A tryptophan on a strand of the target, a bacterial DUF2288 domain-containing protein, lies amid hydrophobic side chains, with an aspartate on a nearby loop. The binder modelled against this site is a 118-residue nanobody.

Target: MAEHPSSIYAKLNLDSGKLTWQEMQPHFARGAIVRVAPGLDLIEVATVMAADETRTLSRWLRDGQVGRATATEARDWHERDPLFWAVVVAPWVLVQEIPSSTEMNDPSRSSPPR

Starting binder: QVQLVESGGGLVQPGGSLRLSCAASGFIFWFYGMIWVRQAPGKGPEWIAYISGDNSTIRDDSTKGRFTISRDNAKNTLYLQMTSLKPEDTALYYCARVTLGDGEILYRGPGTQVTVSS

Modelled complex:
Amino acid sequence: MAEHPSSIYAKLNLDSGKLTWQEMQPHFARGAIVRVAPGLDLIEVATVMAADETRTLSRWLRDGQVGRATATEARDWHERDPLFWAVVVAPWVLVQEIPSSTEMNDPSRSSPPR
Amino acid sequence: QVQLVESGGGLVQPGGSLRLSCAASGFIFWFYGMIWVRQAPGKGPEWIAYISGDNSTIRDDSTKGRFTISRDNAKNTLYLQMTSLKPEDTALYYCARVTLGDGEILYRGPGTQVTVSS
């Protein structure tokens, strides 16, 4: 029986967490990082992937709103060291950058990813 | 829409080799994991080998390393190289696209027959 999309969303939302670039580096090295554009809901993207909604996902991939992280992006992240929301839909680690340090002037990002 | 079409099957003597191909269309190939499955008459389906979108592979031990999965993302094609074939390898071989996360088969091809007989 196929799982209802709202149930998938809730599970993925509970499994999401924050990562630094340093924590992401091993996943980038394996080619497993998938970047999600700021205008999309990260958990919705993960839900679409887990539910195998091919048309929606294909559109995002063609438009570049979802794509494998590039070396240029990794260099930028290395310099800026931003924080990311992350969720796993194997084999991919989906990430979305959390807005600027001006908004995030809060040193409390010490939680381990798991 | 999603299409998978296998080729390369046929009749081969024990100890022989075959290379199966699976041509994919209708989806962004590199993003999805792919699997080869075989089914002999009167038996349930048996997975053989998996290759992820990030090119990780997992093989079932029953083939004892005789079968190798690979993919060419530029050609949207999945391969199965089979060597040292035995009569018990006789089956319908098909490729499938698996769901991300759960690894369920939602799309498969019609298959190509492999018959190993002396």

Residues are numbered sequentially along each chain, without an antibody scheme. Initially, all three CDRs touch that tryptophan, target W92, and CDR3 also meets the aspartate, target D52. Nothing here was measured: structures and binding effects alike are computational predictions. Each variant is made from, and compared with, the baseline, meaning the best design so far.

What is the net effect on binding when the starting binder receives T99→K in CDR3?

Prediction: A large net gain. The threonine rests against target D52, whereas the lysine only grazes target A50 and D52. Packing does not explain the gain, but a positive charge near the aspartate plausibly does. K99 joins the baseline.

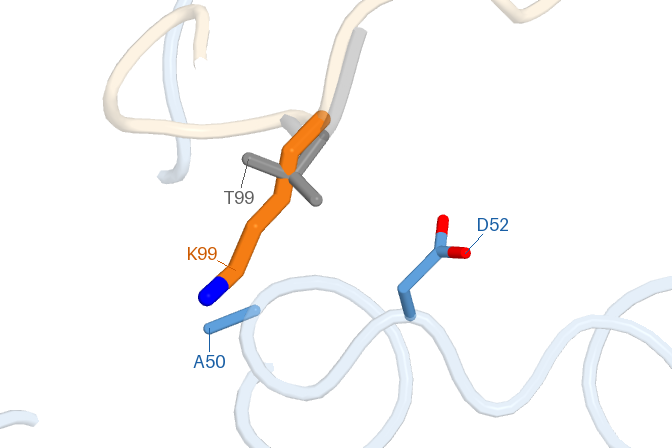
T99→K beside target A50 and D52, with the old side chain gray, the new one orange and target residues blue. Dashes in these pictures mark polar contacts in a single prediction; the description keeps to bonds found in a majority of the models.

Are F27→S in CDR1 and L106→D in CDR3 together enhancing, neutral or detrimental for affinity?

Prediction: Strongly detrimental. In the baseline, binder F27 skims target T54 and binder L106 lies against target D52. The variant cannot be placed reliably. Repulsion between aspartates and loss of the aromatic ring are both possible causes.

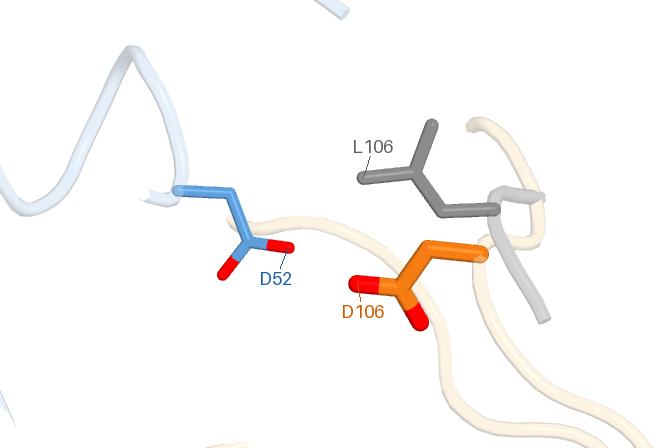
L106→D beside target D52.

How does affinity respond to R97→A with L100→F, both in CDR3?

Prediction: Affinity decreases sharply, and no dependable complex emerges. Alanine cannot supply the arginine's salt bridge to target D52 or its hydrogen bond to target T54. That is a likely cost, though the leucine contacting target M49 and W92 changes too.

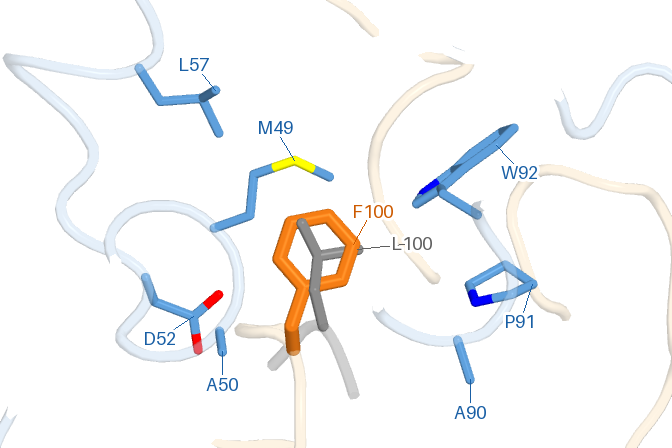
L100→F among target M49, D52, L57 and W92.

Where does W30→E in CDR1 belong: stronger binder, weaker binder or no change?

Prediction: Weaker binder. The tryptophan covers target L61, R68 and W92, while glutamate scarcely reaches the last two, and binder G53 loses its backbone hydrogen bond to target R68. A charge opposite to the arginine's apparently cannot replace a broad ring.

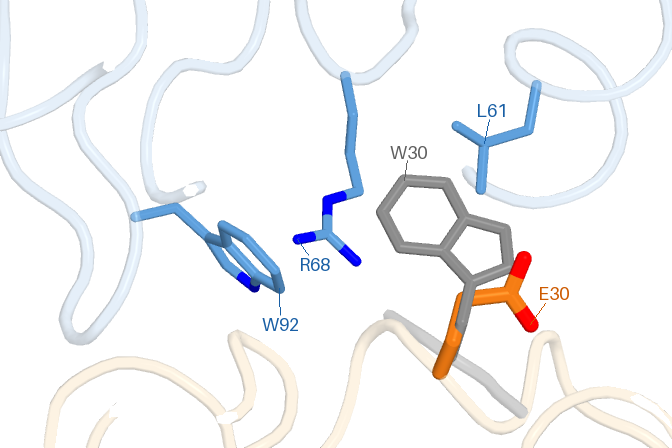
W30→E near target L61, R68 and W92.

What is the net effect on binding of K99→G in CDR3?

Prediction: A large net loss. The lysine lightly touches target A50 and D52, and with glycine the binder's placement becomes uncertain. The mutation removes the charge near the aspartate and may also loosen the loop.

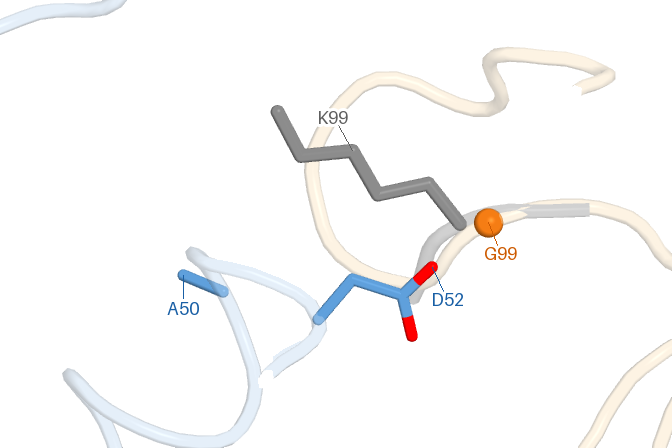
K99→G near target A50 and D52.

How would you classify G53→F in CDR2: enhancing, neutral or detrimental?

Prediction: Enhancing. Glycine offers a backbone hydrogen bond to target R68, whereas phenylalanine spreads over target G31, A32, P91 and W92. The newly covered surface seems to outweigh losses nearby: binder S52 eases off target P91, and binder D54 gives up its salt bridge to target R30 and its packing against target W92. F53 is carried forward.

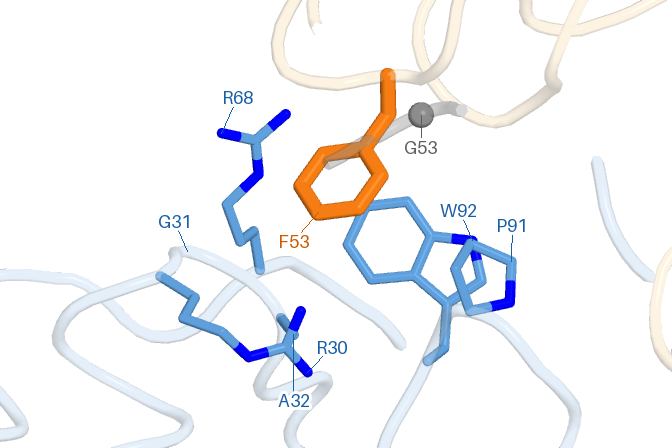
G53→F among target G31, A32, R68, P91 and W92.

What does F27→N in CDR1 do to affinity?

Prediction: Affinity decreases greatly. The phenylalanine only brushes target T54 and S58. Asparagine sits against that serine and forms hydrogen bonds with it, including one to its backbone, while binder I28 gains contact with target T54. These contacts do not explain the loss; perhaps the ring supports the shape of CDR1.

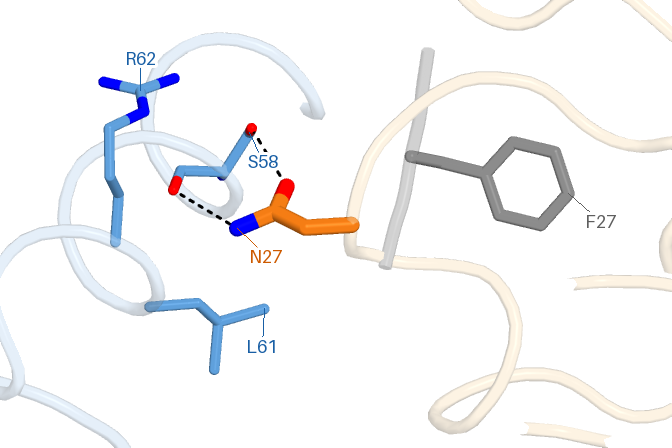
F27→N near target S58, L61 and R62, with the old binder laid onto the new pose.

Does F53→L in CDR2 give a stronger binder, a weaker binder or no change?

Prediction: Weaker binder. Leucine keeps contact with target A32, P91 and W92 but loses G31, suggesting that a flat ring covers this patch better than a smaller, branched chain.

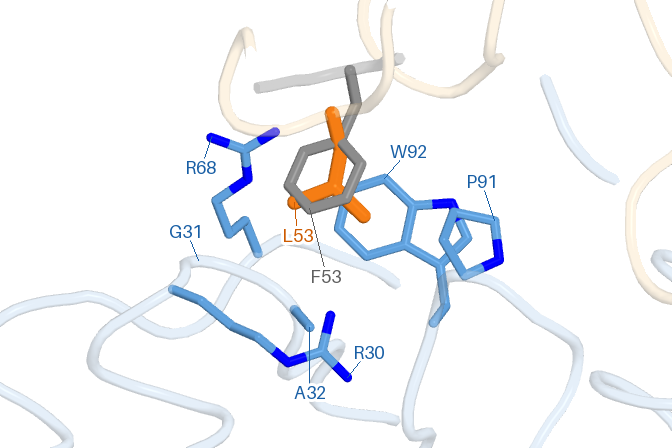
F53→L among target G31, A32, P91 and W92.

What is the net effect of combining L100→M and G101→L in CDR3?

Prediction: A net loss in binding. Methionine retains the contacts with target M49 and W92. The new leucine keeps glycine's backbone hydrogen bond to target A90 and reaches target V89, and binder V2 meets target T54. The contacts leave the decline unexplained, and neither mutation can be singled out.

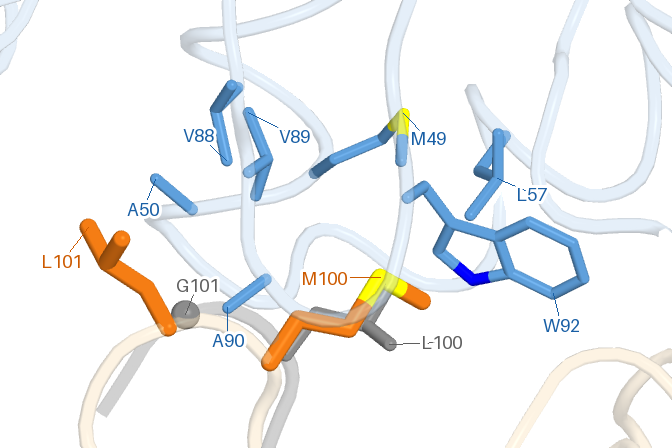
L100→M and G101→L near target M49, V89, A90 and W92.

Is F31→V in CDR1 enhancing, neutral or detrimental?

Prediction: Neutral. The phenylalanine nestles among target V34, M49, L57, L61 and W92, while valine keeps only the backbone hydrogen bond to W92. Surprisingly, the lost packing costs little, so that bond and a nonpolar side chain may suffice. The baseline keeps F31.

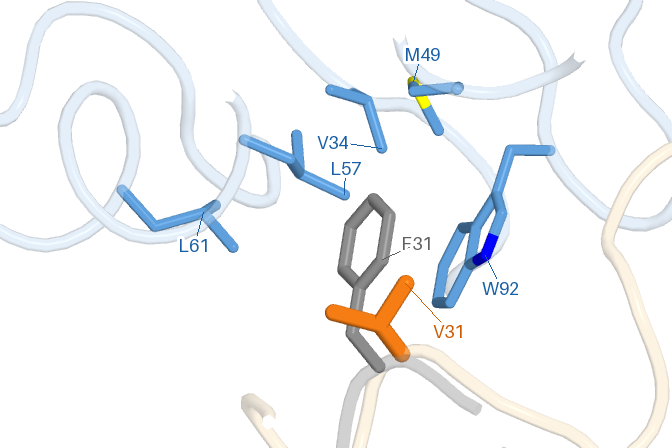
F31→V among target V34, M49, L57, L61 and W92.

How does F31→D, at the same position, affect affinity?

Prediction: Affinity decreases steeply, with no trustworthy bound arrangement. Aspartate would put a charge in the hydrophobic pocket that the ring occupies, probably shedding water with little compensation.

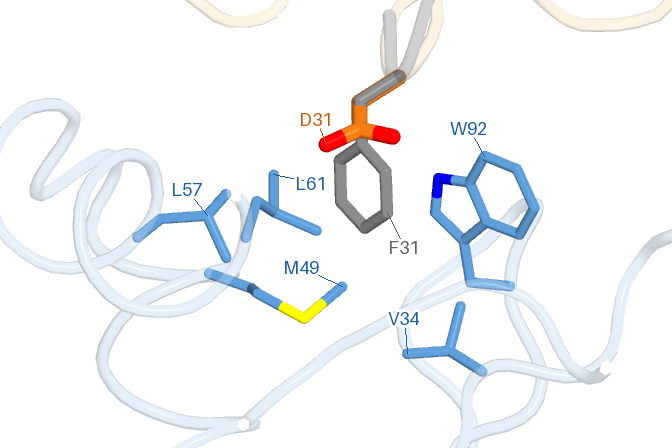
F31→D laid onto the earlier design's pose, near target V34, M49, L57, L61 and W92.

Which bin fits K99→I in CDR3: stronger binder, weaker binder or no change?

Prediction: Weaker binder. Lysine, in the current baseline, and isoleucine both lie against target D52, and binder I28 gains contact with target R62. With packing preserved, the missing positive charge is the likeliest explanation.

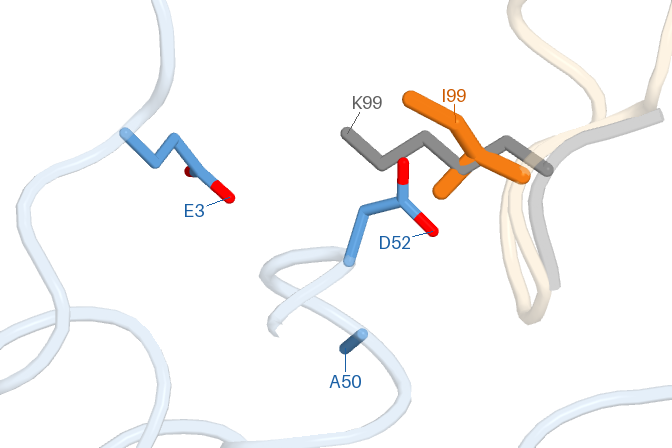
K99→I near target E3, A50 and D52.

What is the net effect of F31→Y in CDR1 together with L106→I in CDR3?

Prediction: A net loss in binding. Tyrosine keeps target L61 and W92, including the backbone hydrogen bond, but loses V34, M49 and L57. Isoleucine meets target D52 as leucine does, while binder R97 loses its hydrogen bond to target T54. The hydroxyl may suit the pocket poorly, although either mutation could contribute.

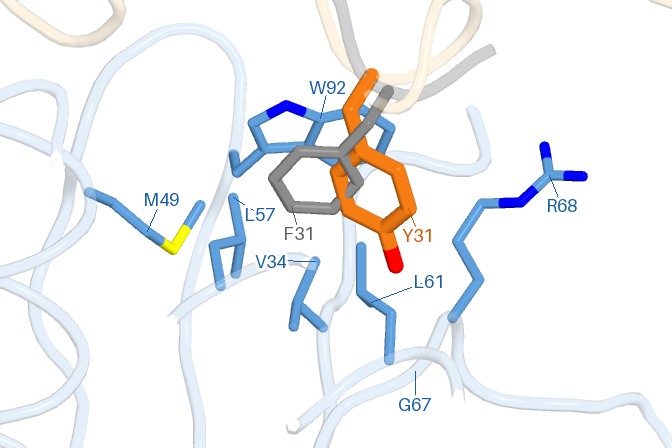
F31→Y among target V34, M49, L57, L61 and W92.

How would you classify the CDR1 pair F31→E and Y32→T: enhancing, neutral or detrimental?

Prediction: Strongly detrimental, and the binder finds no convincing position. Glutamate would bring a charge into the phenylalanine's pocket, as aspartate would. Replacing the tyrosine, which skims target D52, T54 and L57, may add to the cost.

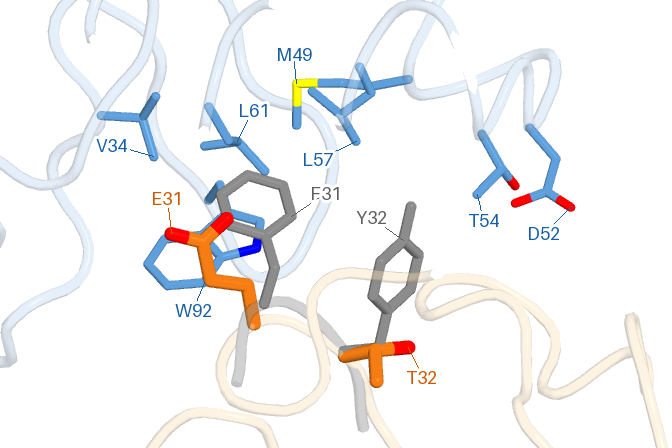
F31→E and Y32→T laid onto the earlier design's pose, near target M49, D52, T54, L57 and W92.

What happens to affinity with L106→F in CDR3?

Prediction: No discernible effect. Both side chains rest on target D52, whose charged group presumably has little to gain from a larger hydrophobic neighbour. The baseline is unchanged.

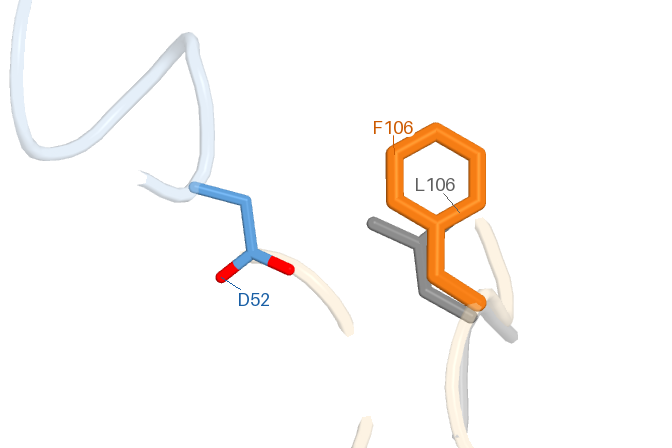
L106→F beside target D52.

Do L100→F and L106→A in CDR3 make a stronger binder, a weaker binder or no change?

Prediction: Stronger binder. Phenylalanine keeps the contacts with target M49 and W92 and adds L57. Alanine largely withdraws from target D52, and binder framework residue V2 meets target T54. Fuller hydrophobic packing, less crowding of the aspartate, or both may be responsible, and both mutations enter the baseline. Since F100 is accommodated here, R97→A looks the likelier cause of its pair's earlier loss.

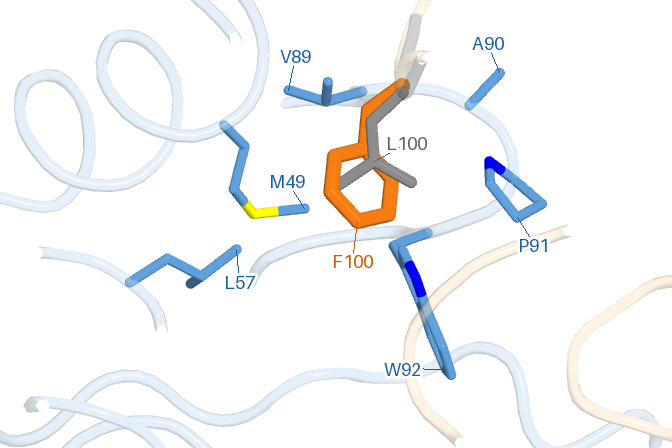
L100→F among target M49, L57 and W92.

What is the net effect of F27→N in CDR1 on this updated baseline?

Prediction: A large net loss in binding. Asparagine trades the ring's glancing contacts with target T54 and S58 for a hydrogen bond to S58. Binder I28, W30 and F100 gain contact with target T54, L61 and V89 respectively, while binder V2 and R97 lose their interactions with T54. Such scattered shifts fit a structural role for the ring.

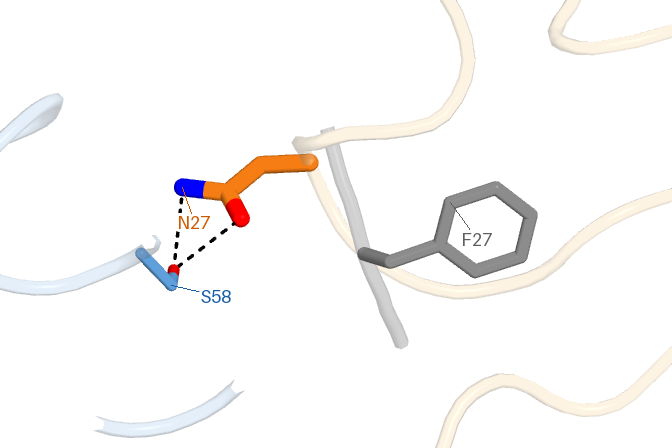
F27→N beside target S58, with the old binder laid onto the new pose.

Is F53→M in CDR2 with G101→Y in CDR3 enhancing, neutral or detrimental?

Prediction: Detrimental. Methionine keeps target P91 and W92 but loses G31, A32 and R68, which the baseline's ring reaches. Tyrosine hydrogen-bonds to target K11 and leans on target A50, but the backbone bond to target A90 disappears. Binder F100 also shifts from target L57 to V89 and P91. Either mutation could account for the decline.

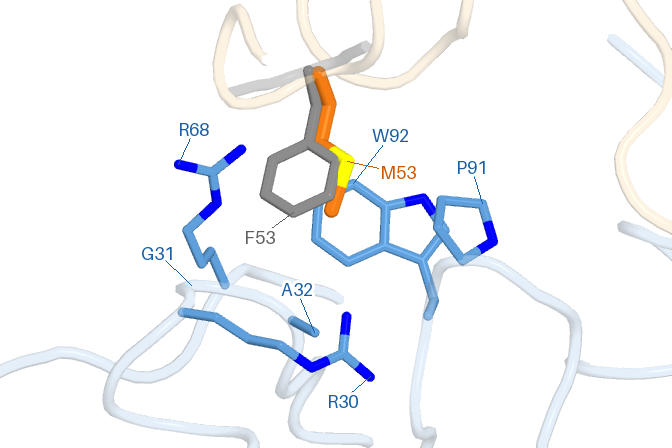
F53→M among target G31, A32, R68, P91 and W92.

How does affinity respond to S52→N in CDR2 with G101→L in CDR3?

Prediction: No discernible effect. Asparagine sits more fully against target P91 than serine does. Leucine preserves the backbone bond to target A90, and both it and binder F100 reach target V89. The extra contacts bring no computed advantage, so neither mutation is kept.

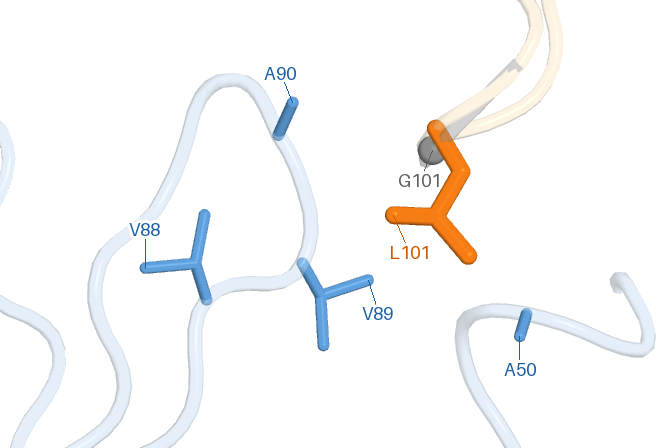
G101→L near target A50, V88, V89 and A90.

The best design overall carries G53→F, T99→K, L100→F and L106→A. Its interface is modelled with confidence, and it is predicted to bind far better than the starting binder.

Final binder: QVQLVESGGGLVQPGGSLRLSCAASGFIFWFYGMIWVRQAPGKGPEWIAYISFDNSTIRDDSTKGRFTISRDNAKNTLYLQMTSLKPEDTALYYCARVKFGDGEIAYRGPGTQVTVSS

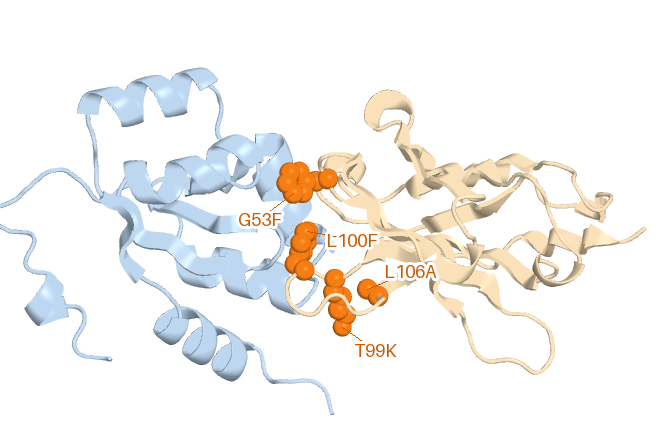
The final complex, with the target pale blue, the binder pale orange and side chains that differ from the start as orange spheres.

The predictions favor a binder that surrounds target W92 with aromatic side chains: tryptophan at binder position 30, phenylalanine at 53 and, in combination with alanine at 106, phenylalanine at 100. Binder position 31 is best kept nonpolar, with valine serving about as well as phenylalanine. Around target D52, they favor the positive charges of binder R97 and K99. Backbone hydrogen bonds from binder positions 31 and 101 to target W92 and A90 complete the interface.

They disfavor acidic side chains at binder positions 30 and 31, and possibly 106, as well as uncharged replacements for K99 and smaller ones for F53. Polar replacements for binder F27 are also best avoided, even though its ring hardly touches the target.